Interviewer: The target is a lysozyme from Kantovirinae, with this sequence: MAPDQLAADSMQTELEALQELACQEAAAHLMVFWPRAEFPRRGPDNVLRLGYGRDIERRPQTEDVARMALAADISRVSKTLERRTFVLLANQPQCQHKVGFLYAVADIIGVDRIRDWNELWTAAGRGDWHTVCLQLMALNWEALDGAQVDRRMAAGNLIFGLRDA

The starting design is an 87-residue minibinder: GALEKLKEIKEKYSEKVKHMASAQLFELQENLYDKGKEITKDLSEEEKREFFKEFVKLLRIFNKGVKEGLEENPQIEKNYEIYKALQ

Folding the sequences together gives this model.
């Protein structure tokens, strides 16, 4: 690479680093200006804001941000259940898709309800995933989340059958 | 160290698991996971990963022990179910 190109590439890299620092400084200012709102609330300007001043009615959540939020939510679910699911993953070959489905269900119906459901975990612990599915199907899904959750629950049962059959 | 405590757990439970129902082993392993988290809470992420690699090997040894015990005395499962029904 010619010396002139190396110098230009180094300057562009330095300017990109300075731009990142400027962005971080702007974020720091906004975090001081906006106390973090853990839940959506309207301020005096009647704008619905969440977090550090984000207008969630006018600024759509992009796919990238939505996927990051989902990953964070599932990570939190997995940490709450890990004493149980670590043992399942260690003991049962290739059960990660079943464990993943349990994390999804836990996110939908509440992680504490799944965590405290000893009969579910006893069945899972002995590898009886058929019984696990039957127990989950006994929930009143329509009362919890409506018809779309029913279709997704049916798809999950298909995943169990396809992976185990 | 942490690996020494894991060896102590192995020595304590290796014979006992041969007399456990499957549900008792699962509950033991859940409790041992909690203990492993406590043992390793102040270790680096690399040290935690090395510990839990050995931990998984131990869980699998316990699984084999329970399977061998149940092959010799399948009544263990039935006795435990009766015990649970009376609780």
């Amino acid at each position: 690479m010619a010396p002139d190109q190396l110098a230009a590439d180094s300057m562009q890299t330095e300017l990109e680093a300075l731009q990142e620092l400027a962005c971080q400084e702007a974020a720091a200012h906004l975090m001081v200006f906006w106390p973090r709102a853990e839940f959506p609330r309207r301020g005096p300007d009647n704008v619905l804001r969440l977090g550090y001043g984000r207008d969630i009615e006018r600024r759509p959540q992009t796919e990238d941000v939505a996927r990051m939020a989902l990953a964070a939510d599932i990570s939190r679910v997995s940490k709450t259940l890990e004493r149980r699911t670590f043992v399942l993953l260690a003991n049962q070959p290739q059960c990660q898709h079943k464990v993943g489905f349990l994390y999804a269900v836990a996110d939908i119906i509440g992680v504490d309800r799944i965590r405290d459901w000893n009969e579910l975990w006893t069945a899972a612990g002995r590898g009886d995933w058929h019984t696990v599915c039957l127990q989950l199907m006994a929930l009143n899904w329509e009362a919890l989340d409506g018809a779309q959750v029913d279709r997704r629950m049916a798809a999950g049962n298909l995943i169990f059958g396809l992976r185990d059959a | 160290g942490a690996l020494e405590k894991l060896k102590e757990i192995k020595e304590k439970y290796s014979e006992k698991v041969k007399h456990m129902a499957s549900a008792q082993l699962f509950e033991l392993q859940e409790n041992l996971y909690d203990k492993g988290k406590e043992i390793t809470k102040d270790l680096s992420e690399e040290e935690k990963r090395e510990f839990f690699k050995e931990f998984v090997k131990l869980l699998r040894i316990f699984n084999k022990g329970v399977k061998e015990g149940l092959e010799e005395n399948p009544q263990i499962e039935k006795n435990y179910e009766i015990y649970k029904a009376l609780q």

Where do they meet?

Designer: Binder helices 2 and 3 lie against a helical patch of the target, where hydrophobic Phe86, Val87, Leu88 and Trp121 sit beside charged Glu82, Arg83 and Arg84 and polar Asn91. All structures and binding effects here are computed, not measured, and could be mistaken. Each candidate makes swaps in the reference, the best binder so far, and is compared with it.

Interviewer: Do Gln29→Phe, Tyr33→Glu and Phe52→Leu weaken or strengthen the association?

Designer: They are predicted to weaken it greatly. In the reference, Gln29 hydrogen-bonds to target Asn91, Tyr33 to target Glu82, and both Tyr33 and Phe52 touch target Phe86. The candidate has no reliable pose, perhaps because it loses these contacts and brings like charges together.

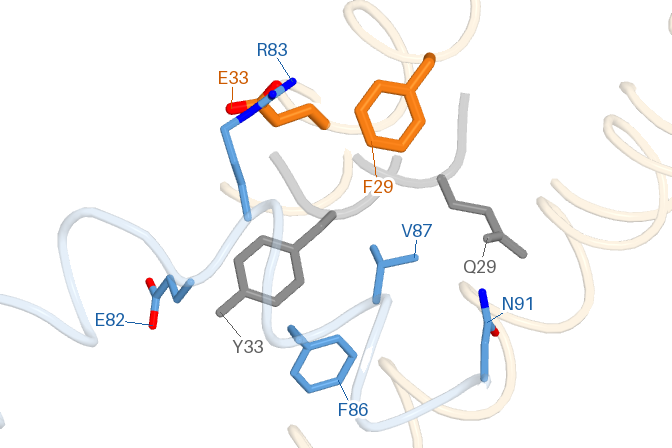
Tyr33→Glu and Gln29→Phe overlaid on the reference pose, with old side chains gray, new ones orange, and target Glu82, Arg83, Phe86, Val87 and Asn91 blue. The close-ups each come from a single predicted structure, whose polar contacts are dashed; some don't hold up in repeat predictions, and the text doesn't count them.

Interviewer: How would Glu30→Lys, Lys37→Arg and Leu59→Lys change the interaction?

Designer: The prediction is a much weaker one, with no dependable placement. Glu30 forms salt bridges with target Arg83 and Arg84, Lys37 pairs with target Glu82, and Leu59 rests on target Phe86. The new lysines plausibly repel the arginines and bury a charge.

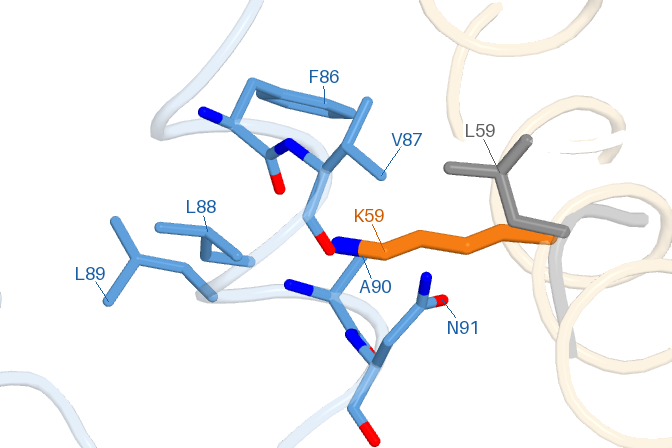
Leu59→Lys overlaid on the reference pose, near target Phe86, Val87 and Ala90.

Interviewer: What is the expected outcome of Glu30→Asp, Phe52→Leu and Val56→Phe?

Designer: Binding is expected to fall sharply, and the pose is uncertain. Val56 fits against target Phe86 and Ala90, where a ring may be too bulky. The other swaps shorten side chains facing the target's arginines and Phe86, so the cause is unresolved.

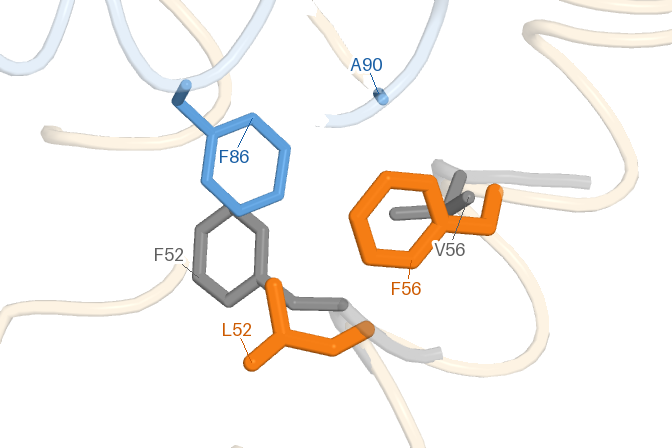
Val56→Phe and Phe52→Leu overlaid on the reference pose, beside target Phe86 and Ala90.

Interviewer: Does Ser22→Asp weaken or strengthen binding?

Designer: It is predicted to do neither, so the reference stays. Neither residue at this helix 2 position makes steady contact. On helix 3, Leu59 and Asn63 lose packing and Arg60 loses a hydrogen bond, without evident cost.

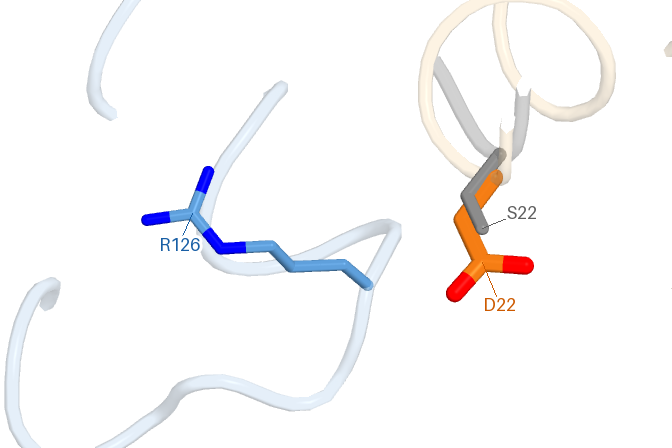
Ser22→Asp, shown with target Arg126.

Interviewer: How would Glu30→Arg, Asp34→Glu and Arg60→Gln affect the interaction?

Designer: They would greatly weaken modelled binding, leaving no trustworthy pose. Asp34 pairs with target Arg83, and Arg60 hydrogen-bonds to the backbone of target Ala90. Either contact could suffer, and Arg30 would face the target's arginines with a like charge.

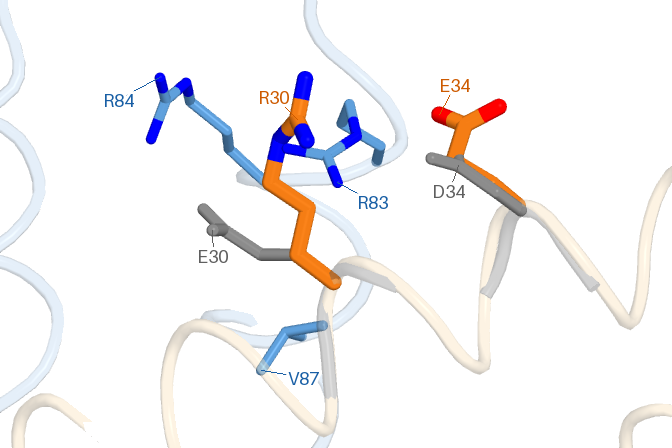
Glu30→Arg and Asp34→Glu overlaid on the reference pose, near target Arg83, Arg84 and Val87.

Interviewer: What should we expect from Ser22→Asp, Phe26→Met and Tyr83→Lys?

Designer: Improved predicted binding, and this becomes the reference. Asp22 now touches target Arg126. Met26 keeps the ring's contacts with target Arg84, Val87 and Trp121 but gives up Leu88 and Gly125. Binder position 83, on helix 4, has no steady contact before or after. Flexible methionine may let helix 2 settle differently, but no swap can claim the gain alone.

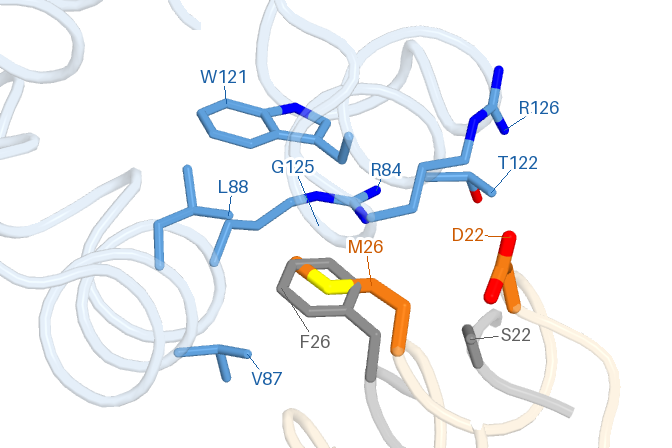
Phe26→Met and Ser22→Asp, with target residues including Arg84, Val87, Trp121 and Arg126.

Interviewer: Do Lys37→Arg, Phe52→Lys and Leu59→Thr loosen or tighten the association?

Designer: They loosen it severely in the prediction, and no clear pose emerges. Arginine keeps the charge facing target Glu82, so the likelier trouble is replacing two hydrophobic neighbours of target Phe86 with a charged residue and a small polar one.

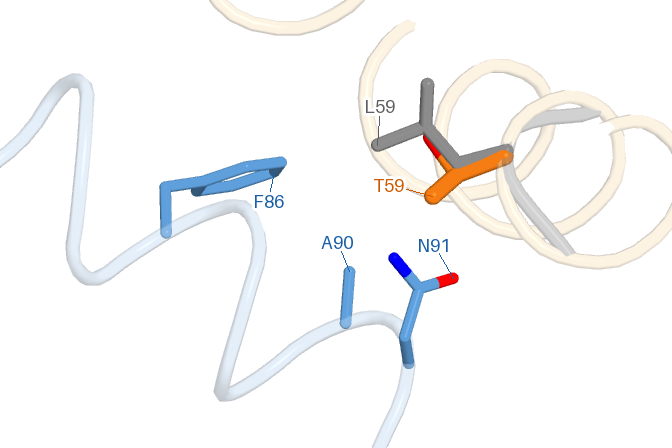
Leu59→Thr overlaid on the reference pose, near target Phe86, Ala90 and Asn91.

Interviewer: How would Tyr33→Trp, Asp34→Arg and Arg60→Ile change things?

Designer: Computed binding would be far weaker, without a settled pose. Tryptophan lacks the hydroxyl that tyrosine offers target Glu82, Arg34 could repel target Arg83, and isoleucine's side chain cannot hydrogen-bond to target Ala90. Any of these might contribute.

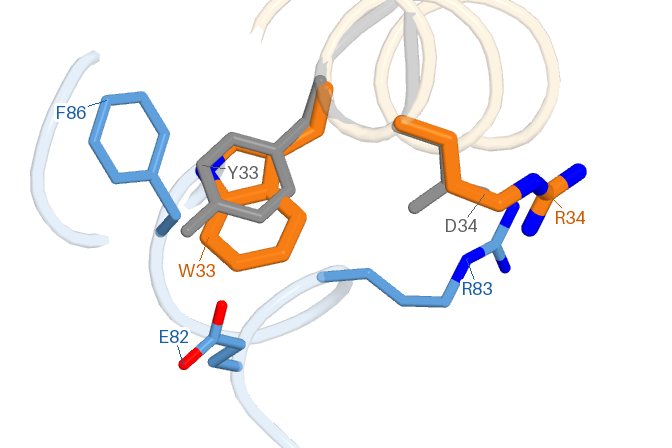
Tyr33→Trp and Asp34→Arg overlaid on the reference pose, beside target Glu82, Arg83 and Phe86.

Interviewer: What is the expected result of Asn31→Pro, Leu59→Ser and Arg60→Gln?

Designer: Greatly diminished predicted binding, with no reliable placement. Proline would remove Asn31's hydrogen bond to target Arg83 and may distort helix 2, while serine offers target Phe86 little cover. Whether Gln60 reaches target Ala90 is unclear here.

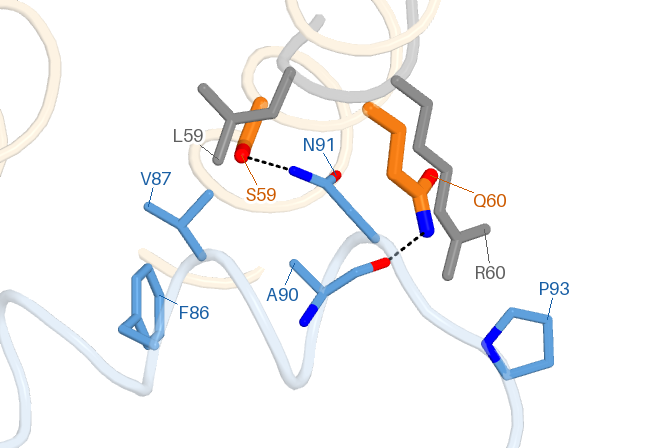
Arg60→Gln and Leu59→Ser, near target Phe86, Val87, Ala90 and Asn91.

Interviewer: Do Val56→Ile, Leu59→Phe and Lys64→Glu weaken or strengthen binding?

Designer: They are predicted to weaken it drastically, and the pose is doubtful. Lys64 has no steady target contact, whereas Val56 and Leu59 both meet target Phe86. Their replacements are hydrophobic but larger, which suggests crowding.

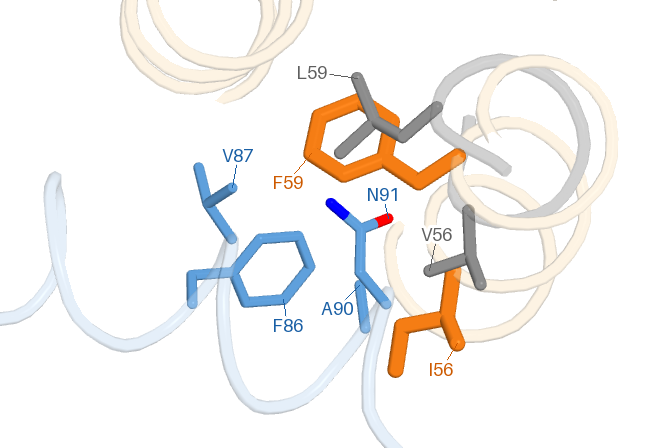
Leu59→Phe and Val56→Ile, with target Phe86, Val87, Ala90 and Asn91.

Interviewer: How would Gln29→Met change the interaction?

Designer: It would be much weaker, as modelled. Methionine still touches target Val87, but the hydrogen bond to target Asn91 disappears. Binder Met26 also trades target Arg84 for Gly125. Since this swap comes alone, it suggests that glutamine's amide anchors helix 2 in a way packing cannot.

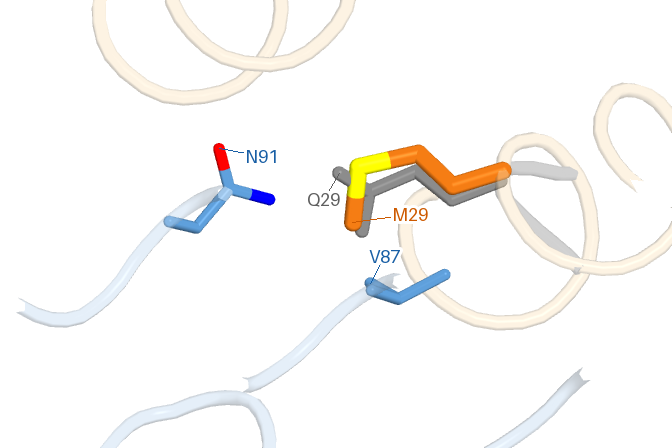
Gln29→Met, beside target Val87 and Asn91.

Interviewer: What is expected of Leu25→Asn, Met26→Phe and Phe55→Leu?

Designer: A large drop in predicted binding. Phe26 gains target Leu88 and Gly125 but loses Arg84, and binder Asp22 leaves target Arg126. Leu55 still touches target Phe86. Position 25 has no steady contact either way, though asparagine could destabilize its helix.

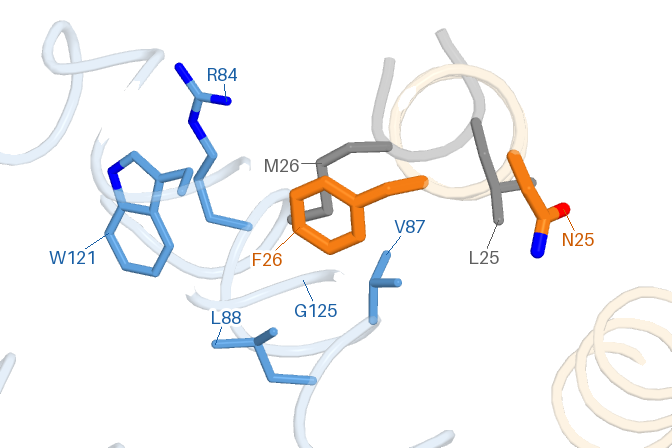
Met26→Phe and Leu25→Asn, with target Arg84, Val87, Leu88, Trp121 and Gly125.

Interviewer: Does Phe55→Leu alone weaken or strengthen the association?

Designer: It is predicted to strengthen it, and joins the reference. Both side chains reach target Phe86 from helix 3, so the contacts don't explain the gain; leucine may simply fit more easily. The previous candidate's loss therefore probably involves its other swaps.

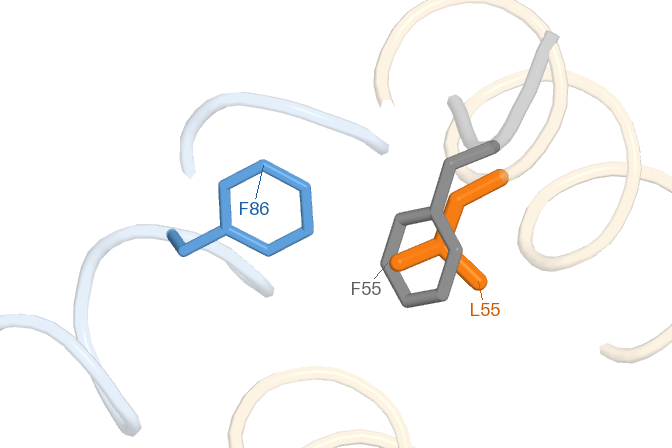
Phe55→Leu, beside target Phe86.

Interviewer: How would Glu30→Ser, Arg60→Gln and Val66→Asn alter binding?

Designer: They would strengthen it, by the prediction, and all three carry forward. Ser30 stays against the target's arginines, replacing salt bridges with hydrogen bonds to Arg84 and the Arg83 backbone. Binder Glu27 picks up a salt bridge to target Arg84, and Leu59 gains contact with target Val87. Gln60 keeps the bond to target Ala90, while position 66 still makes no steady contact. Small serine may allow a closer fit, though its share isn't isolated.

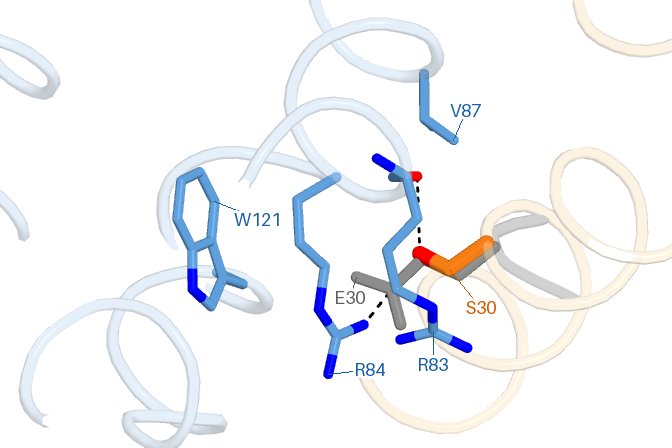
Glu30→Ser, with target Arg83, Arg84, Val87 and Trp121.

Interviewer: What is the expected outcome of Asp22→Leu, Met26→His and Gln29→Lys?

Designer: Much poorer binding is expected, with no credible pose. Leucine cannot keep the salt bridge Asp22 now makes with target Arg126. Histidine brings polarity against target Val87 and Trp121, and lysine may not reproduce glutamine's bond to target Asn91.

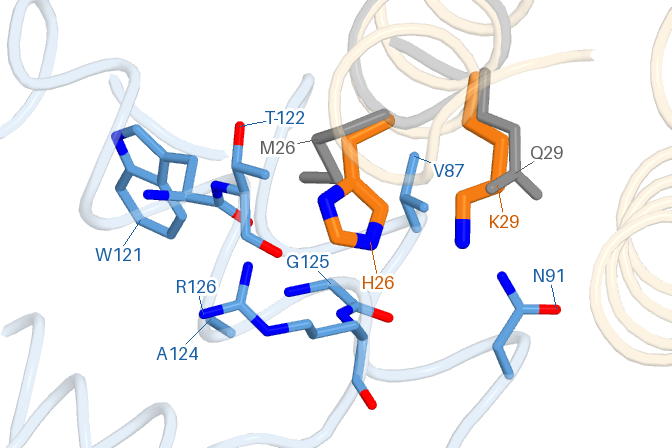
Met26→His and Gln29→Lys overlaid on the reference pose, near target Val87, Asn91, Trp121 and Arg126.

Interviewer: Which design comes out best?

Designer: The one carrying Ser22→Asp, Phe26→Met, Glu30→Ser, Phe55→Leu, Arg60→Gln, Val66→Asn and Tyr83→Lys. Its interface is confidently modelled, and its predicted binding is far better than the starting design's. Its sequence is: GALEKLKEIKEKYSEKVKHMADAQLMELQSNLYDKGKEITKDLSEEEKREFFKELVKLLQIFNKGNKEGLEENPQIEKNYEIKKALQ

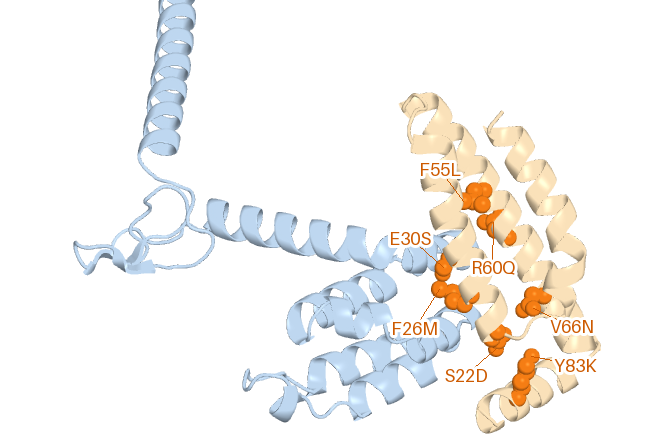
The whole final complex, with the target pale blue, the binder pale orange and side chains that differ from the start as orange spheres.

Interviewer: What does this target want from a binder?

Designer: The predictions favor a fitted hydrophobic cradle around target Phe86, made of Tyr33, Phe52, Leu55, Val56 and Leu59, with Gln29 hydrogen-bonding to target Asn91. Leu55 and Gln29 have the clearest support, from single swaps.

Around that core, they favor complementary charges: Glu27 and Asp34 toward the target's Arg83 and Arg84 pair, Asp22 toward its Arg126, and Lys37 toward its Glu82. Flexible Met26, small polar Ser30 and hydrogen-bonding Gln60 also suit the site, though their evidence comes from combinations.

The predictions argue against losing the amide at position 29. Judging from grouped swaps, they also disfavor positive charge at 30 or 34, proline within helix 2, and added charge, polarity or bulk around target Phe86.